The target is a bacterial DinB-like domain-containing protein.

Target sequence: MNRPNEFEYAPDFQGYVDQVSENDIMAVLRGELDELDVLLAHVAPDKETFAYADGKWTIRQMIGHLIDGERVFGYRALCIARGEKQNLPGFDQNDYMLTAPYKHIELEDLLSELRLARLSNIAMLRSLDEEAWNRVGTANGNEITVRALAFIMGGHVRHHMNVLRERYLTNPSAA

Starting minibinder sequence: MPELLKSEKGIKVANRLIELILEGKVFGADLDPESEDEFPPEDVKYVRAINKASNKEQMSIYSYYMKYIKPLQ

The two are predicted to dock like this:
Amino acid sequence: MNRPNEFEYAPDFQGYVDQVSENDIMAVLRGELDELDVLLAHVAPDKETFAYADGKWTIRQMIGHLIDGERVFGYRALCIARGEKQNLPGFDQNDYMLTAPYKHIELEDLLSELRLARLSNIAMLRSLDEEAWNRVGTANGNEITVRALAFIMGGHVRHHMNVLRERYLTNPSAA
Amino acid sequence: MPELLKSEKGIKVANRLIELILEGKVFGADLDPESEDEFPPEDVKYVRAINKASNKEQMSIYSYYMKYIKPLQ
Repeated sequence: MNRPNEFEYAPDFQGYVDQVSENDIMAVLRGELDELDVLLAHVAPDKETFAYADGKWTIRQMIGHLIDGERVFGYRALCIARGEKQNLPGFDQNDYMLTAPYKHIELEDLLSELRLARLSNIAMLRSLDEEAWNRVGTANGNEITVRALAFIMGGHVRHHMNVLRERYLTNPSAA
Repeated sequence: MPELLKSEKGIKVANRLIELILEGKVFGADLDPESEDEFPPEDVKYVRAINKASNKEQMSIYSYYMKYIKPLQ
């Protein structure tokens, strides 16, 4: 499968699409959960609530944010693949975190929830024909294709794996 | 448009944010707490105001930058 062209997504998604240089997005989506499990394999239970500075998300909250994104991007992909013409709502990840329960959910359970959400999206995307992959809809006021959303799902998780690696897991107390 | 973003400082922070997005250092679709590390603490309130702005307002800020600011760089 080809990577999306720049006109298939708004500029504010460019960073996520750039995280995915591969053409086989389905292999990326399948492999990321195992990569994330390896990345977090040595996080002690009492370090799951670590944040590298005041006001930052904890590791639990970070995985919760990935779960929220997976569900929102998956919903958009489903709707647009089905020909939805209405503008799909945006979301504010910071507002969602204010009411989210994630800081009270063990990391193992959060990773299990993320795996289930990703597997559901993989099954949905695998069912689509070429016309559906190319279909354009509107989300948060911007045109976007199903193909772009699949790459955004991959890039979003990959981006936050990089943040975890660079800012959370370089601290000996977090590992 | 939020009043905070009409000030000289708010405009400077908005322009800087767009520069960082175009450089791939900040992801505009995900202005979360770690994205704020690219700004001095006193500028963070402007970043949050941009994130709270409507998509129309955000695209207006982006369009203005691309039309009037980027060519001066």

All structures and binding changes described here are computed, not measured.

The first trial makes P33->D/D37->N/K52->S in the binder. P33 rests against target K56 and W57, D37 forms salt bridges with target K56 and R167, and K52 pairs with target D92 and D95. When assessed, the variant is predicted to underperform the starting design by a wide margin. It has no reliable placement on the target, plausibly because charge pairs are removed at separate sites along with the rigid proline.

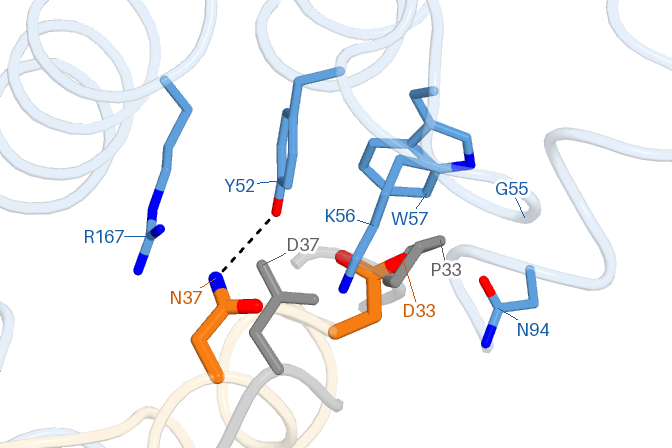
Binder mutations P33->D/D37->N near target K56, W57 and R167, with old side chains gray, new ones orange and target residues blue. Each close-up shows one of several predicted models, with close polar atoms joined by dashes; the text goes by what most predictions agree on, which may be fewer bonds.

Next comes F27->L/D30->L, both in a binder loop. F27 lies against target G15, Y16, Q19 and H159, while D30 hydrogen-bonds to target Y16, H65, Q93, H156 and H160. Were the binder to take on this pair, the expected result would be a large loss of binding. No dependable complex emerges. Leucine's side chain cannot form hydrogen bonds, so the loss of D30's polar network is a likely cause.

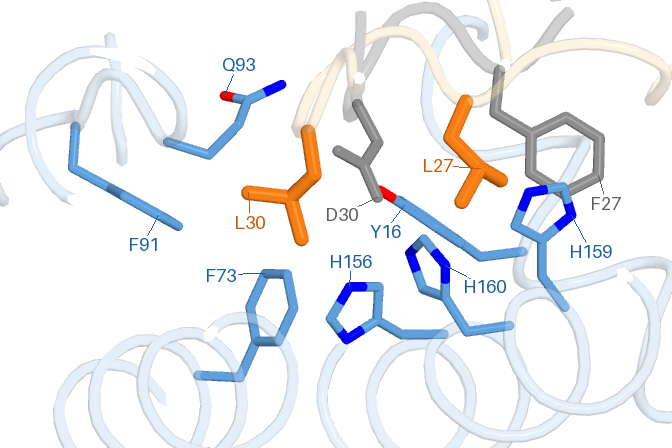
F27->L/D30->L beside target Y16, H156, H159 and H160.

D30->L/N51->R/N55->T pairs the same aspartate replacement with changes in the binder's third helix, where N51 hydrogen-bonds to target D92 and N55 to target N140 and N142. The predicted call is sharply reduced binding. Again the binder's position is uncertain. The shared D30->L adds to the suspicion that the aspartate matters, although neither trial isolates it.

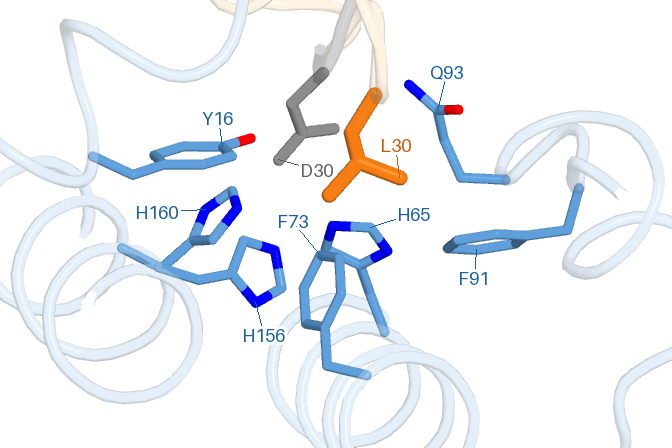
D30->L among target Y16, H65, Q93, H156 and H160.

D32->E/E34->D lengthens one acidic side chain and shortens another. Binder D32 leans on target W57, and E34 reaches target H160, V163 and R167. With these mutations installed, the design is predicted to be a far inferior binder. No trustworthy arrangement is found. Since the charges are unchanged, side-chain reach may be what matters here.

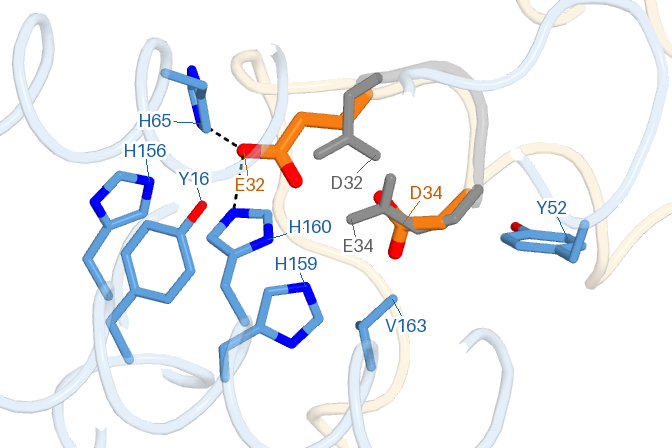
D32->E/E34->D near target H65, H160 and V163.

In N55->R/S63->D, the binder trades an asparagine that bonds to target N140 and N142, along with a serine in its fourth helix that has no lasting target contact. In short, the prediction is much better binding. R55 lies along target D92 and hydrogen-bonds to the backbone of target F91, while D63 bonds to target N142. Binder G28, Q58 and S60 gain hydrogen bonds to target D12, G90 and N142, respectively. Arginine's length and aspartate's ability to accept hydrogen bonds may together seat this side of the binder better. Both are carried forward in the best design so far.

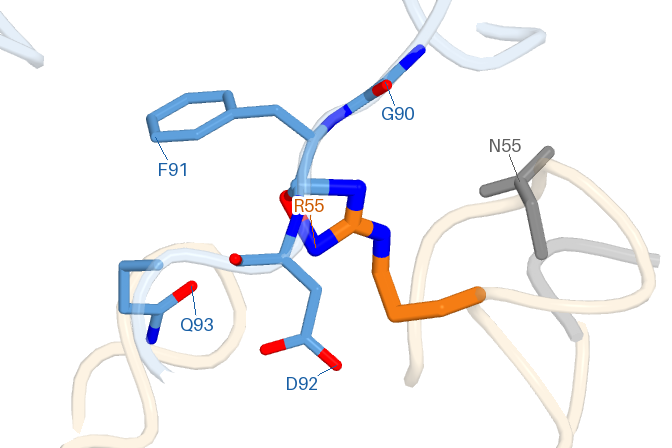
N55->R beside target G90, F91 and D92, with the old binder laid onto the new pose.

The next trial is E36->D/Q58->G/M59->L. Binder E36 has no persistent contact, Q58 bonds to the backbone of target G90, and M59 grazes target N140. If you make these mutations, predicted binding goes down. G58 now bonds backbone to backbone with target G141, D36 brushes target K56, and L59 still only grazes N140. Losing the G90 bond or loosening the loop with glycine could contribute, but the contacts give no clear explanation.

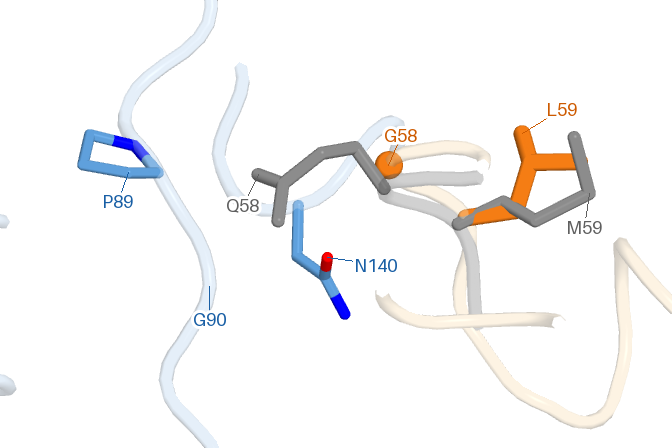
Q58->G/M59->L near target P89, G90 and N140.

D32->S/Q58->G again removes the glutamine that bonds to target G90, this time with the aspartate lying against target W57. On assessment, the variant is predicted to perform much like the best design so far, which is retained. S32 still meets W57, and G58 only skims target N140 and G141. Unless the effects cancel, neither the charge at 32 nor the glutamine's bond is essential, so Q58->G alone may not explain the previous result.

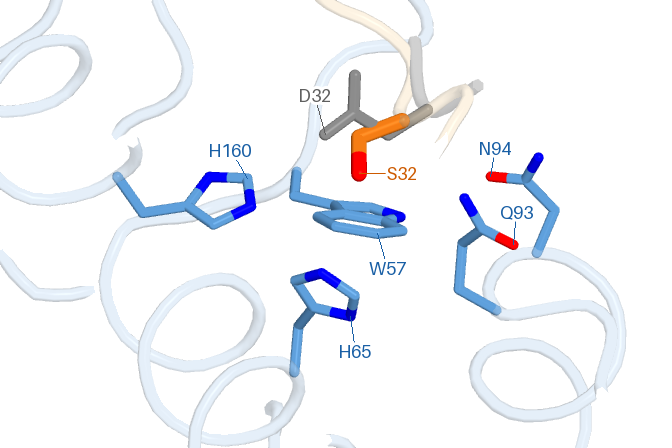
D32->S beside target W57, H65 and Q93.

L22->F/D63->I alters a leucine in the binder's first helix that just reaches target P11, and the aspartate that bonds to target N142. Were the binder to adopt both, the modelled result would be a severe loss of binding. The variant cannot be placed with confidence. Isoleucine cannot replace the aspartate's hydrogen bond, and the larger phenylalanine might disturb the binder's own packing.

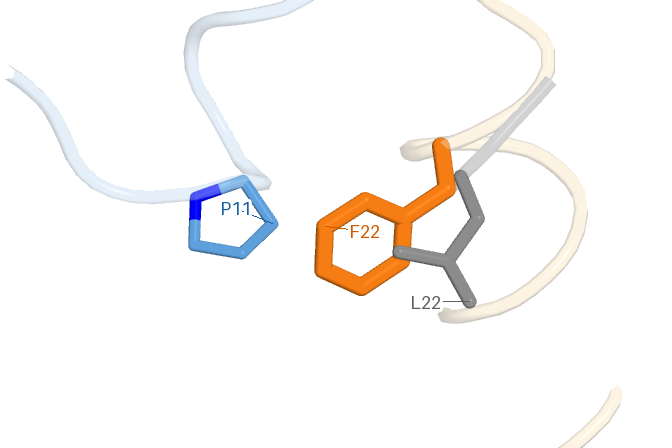
L22->F near target P11, with the variant laid onto the earlier design's pose.

In L31->N/R55->Q/M59->A, binder L31 bonds through its backbone to target Q93 and N94, R55 engages target F91 and D92, and M59 lightly touches target N140. The prediction here is greatly reduced binding. N31 keeps the backbone bonds, but Q55 turns to target N140 and G141, and A59 has no lasting contact. The bonds from binder G28, Q58 and S60 that arrived with N55->R/S63->D disappear, suggesting that arginine helps maintain that arrangement.

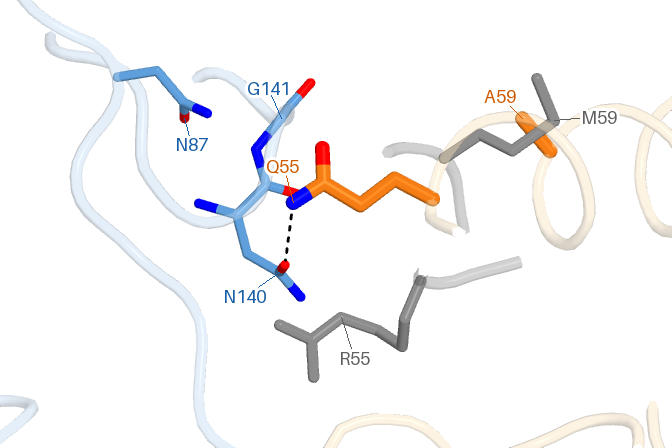
R55->Q/M59->A near target N140 and G141, with the old binder laid onto the new pose.

F27->Y/Y62->F adds a hydroxyl to one ring and removes it from another. Binder F27 sits against target G15, Y16 and H159, while Y62 covers target P11 and bonds through its backbone to target D12. With this pair installed, the binder is expected to prove markedly inferior. Both rings keep their packing, and Y27 even bonds to target Q19. However, binder G28 and F62 lack the earlier bonds to D12, and R55 swings from target F91 toward D12. The added bond apparently fails to offset this rearrangement.

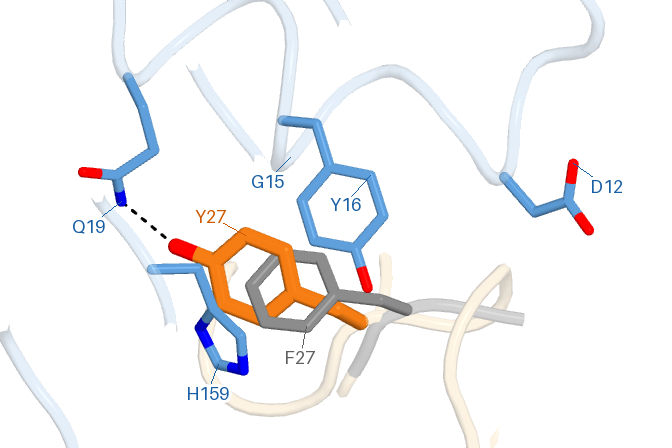
F27->Y beside target G15, Y16, Q19 and H159.

A29->L/P33->S changes an alanine that fits against target D12 and F13, sharing a backbone bond with D12, and the proline against target K56 and W57. The short version is that binding is predicted to be worse. L29 reaches target Y16, H65, F73, F91 and H156, while binder D30 loses its bonds to target Q93 and H156. S33 keeps only the backbone bond to K56. Leucine seems to intrude on the aspartate's site, gaining hydrophobic contact at the expense of polar bonds.

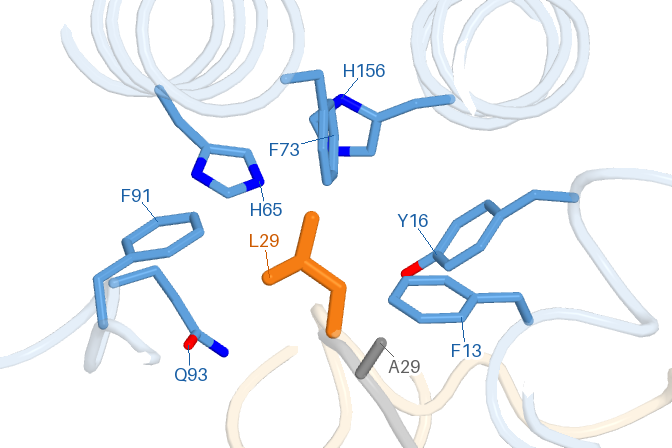
A29->L among target Y16, H65, F73, F91 and H156.

F27->K/Y62->R puts positive charges in place of the binder rings that lie against target Y16 and P11, respectively. Make these mutations and computed binding falls steeply. K27 keeps the phenylalanine's neighbors, but R62 only brushes target P11 and D12, and binder G28, A29 and I61 lose their backbone bonds to D12. Flexible, charged chains probably support this region less well than flat rings do.

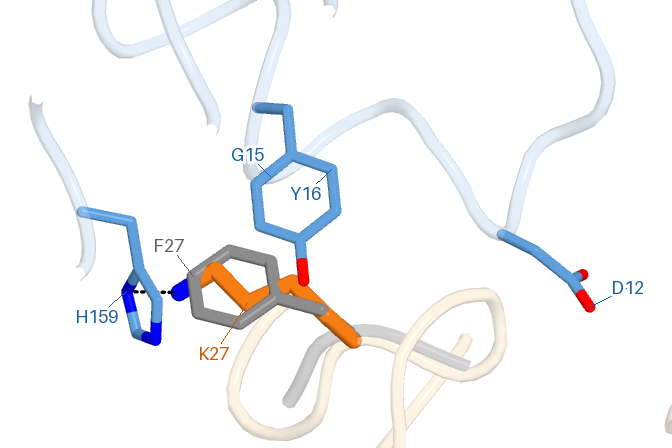
F27->K beside target G15, Y16 and H159.

L4->K/K9->Q/D32->I changes two binder residues with no regular target contact, plus the aspartate beside target W57. When assessed, this variant is predicted to outperform the best design so far. K4 and Q9 remain out of contact, whereas I32 nestles against target W57, H65 and Q93. The backbone bond to Q93 passes from binder L31 to A29, and binder E34 gains one to target R167. A hydrophobic side chain against the tryptophan is the likeliest explanation, though it is not tested alone. All three mutations are carried forward.

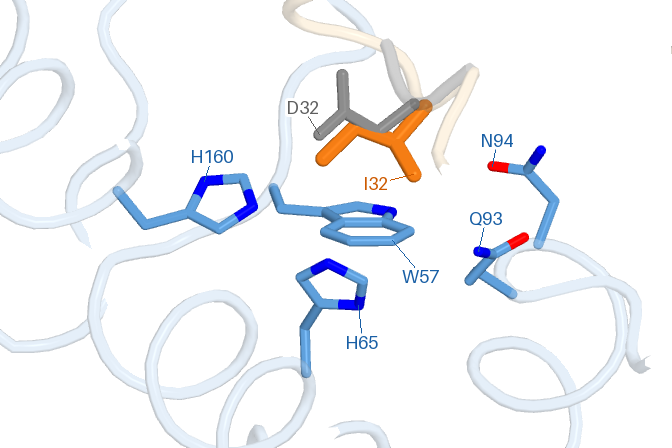
D32->I beside target W57, H65 and Q93.

I32->L/D37->E modifies that isoleucine, set against target W57, H65 and Q93, and the aspartate that binds target Y52, K56 and R167. If the binder took on both, the predicted result would be a large loss of binding. L32 and E37 keep these partners, and L32 also reaches target H160, while binder E34 loses its backbone bond to R167. The contacts hardly account for so large a drop, though exact side-chain shape may matter.

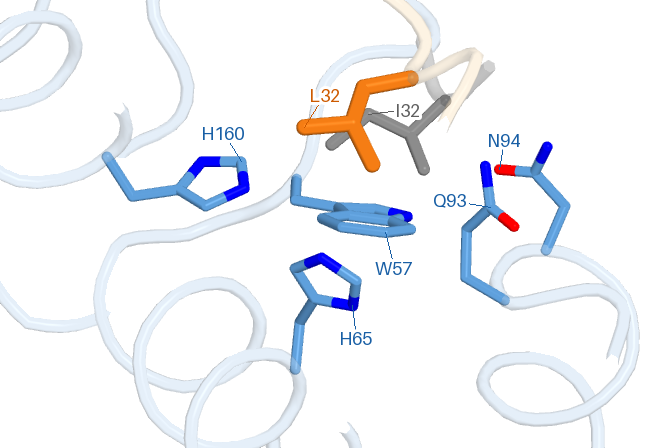
I32->L beside target W57, H65, Q93 and H160.

P33->K/D37->S acts on the binder's second helix, where P33 meets target K56 and W57 and D37 pairs with target K56 and R167. The computed call is much weaker binding. No credible bound position is found. Removing an acid and adding a lysine beside a positively charged patch of the target probably replaces attraction with repulsion.

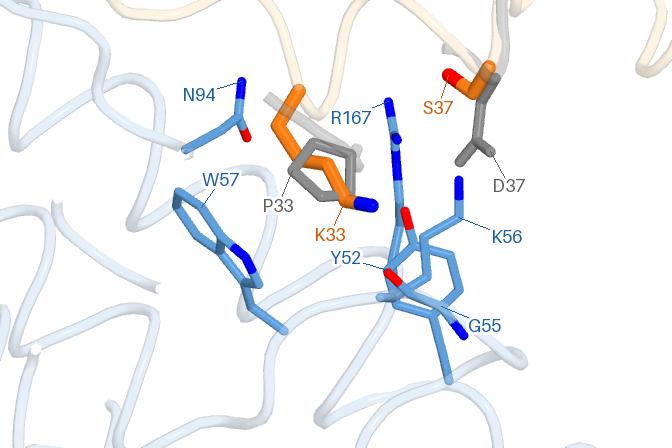
P33->K/D37->S near target K56, W57 and R167, with the variant laid onto the earlier design's pose.

In A29->Q/E36->P, binder A29 sits against target D12 and F13 with backbone bonds to D12 and Q93, and E36 only grazes target K56. With both installed, the design is modelled as a far inferior binder. The binder shifts on the target. Q29 bonds to target N140 instead, and binder D30 leaves target Y16 and H65 for R76 and F91. A larger residue at 29 again seems to displace D30, although proline could also distort the second helix.

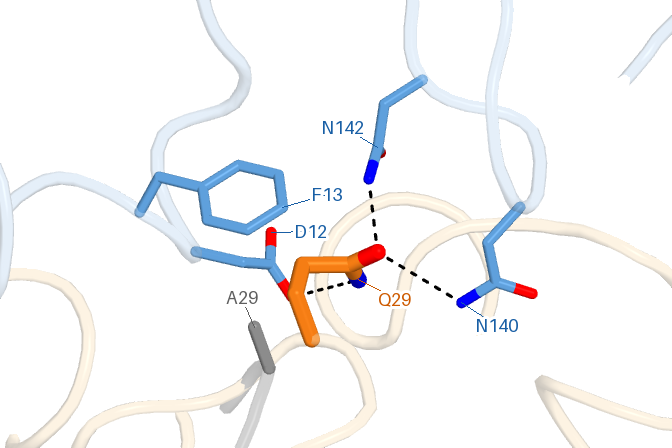
A29->Q near target D12, F13 and N140.

P33->N/R55->Q/Y62->A replaces binder residues that rest on target K56 and W57, on D92, and on P11, respectively. In brief, binding is expected to be much worse. N33 moves toward target Q93 and N94, Q55 bonds to the backbone of target F91, and A62 scarcely reaches P11. Binder A29 also loses its hold on target D12 and F13. Removing the proline and tyrosine rings may leave the interface poorly braced, but the individual effects cannot be separated.

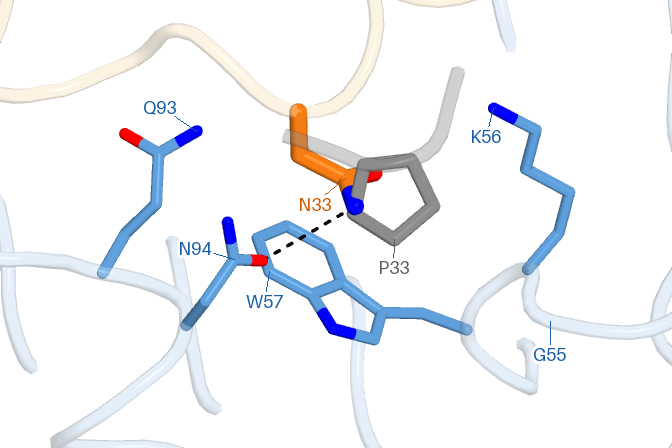
P33->N near target K56, W57, Q93 and N94.

A29->M/I32->L/S60->N changes the alanine against target D12 and F13, the isoleucine against target W57, and a serine that touches target D12 and bonds to N142. If you make these mutations, predicted binding drops sharply. M29 only skims D12, N60 loses regular contact, and L32 keeps its packing and extends to target H160. Binder D30 loses its bonds to target Y16 and H65. As with leucine and glutamine, extra bulk at 29 appears to unsettle the neighboring aspartate.

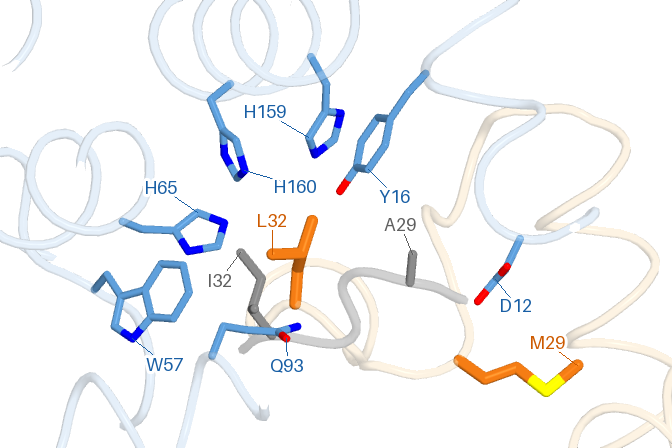
A29->M/I32->L near target D12, Y16, W57 and H65.

The best design overall carries L4->K/K9->Q/D32->I/N55->R/S63->D and is predicted to bind far better than the starting design, with a confidently modelled interface.

Final sequence: MPEKLKSEQGIKVANRLIELILEGKVFGADLIPESEDEFPPEDVKYVRAINKASRKEQMSIYDYYMKYIKPLQ

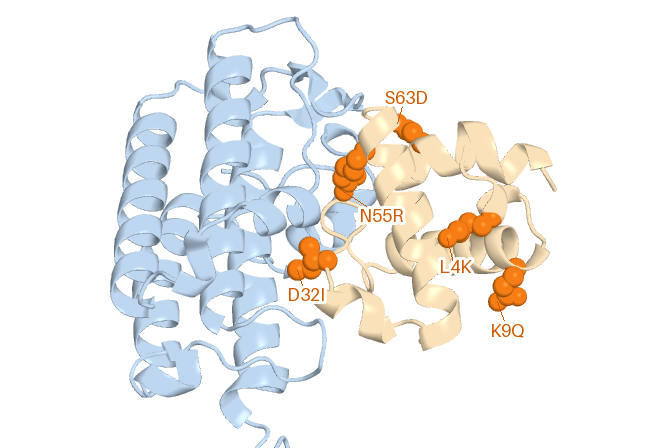
The final complex, with the target pale blue, the binder pale orange and side chains that differ from the start shown as orange spheres.

The predictions favor a binder whose loop places D30 among target Y16, H65, Q93, H156 and H160. Around it, they favor phenylalanine at 27 against target Y16, a small alanine at 29 with its backbone bonded to target D12, and isoleucine at 32 against target W57. In the second helix, they favor proline at 33, glutamate at 34 and aspartate at 37, facing the target's K56 and R167. Elsewhere, the preferred binder has K52 and R55 by target D92, small polar S60 and D63 bonding to target N142, and Y62 over target P11.

The changes to avoid, according to these predictions, are bulk at 29, a hydrophobic residue at 30, loss of the acid at 37, and replacement of the rings at 27 and 62. Even conservative swaps fare poorly in several combinations. Because every trial changes more than one residue, these preferences are inferences from groups of mutations.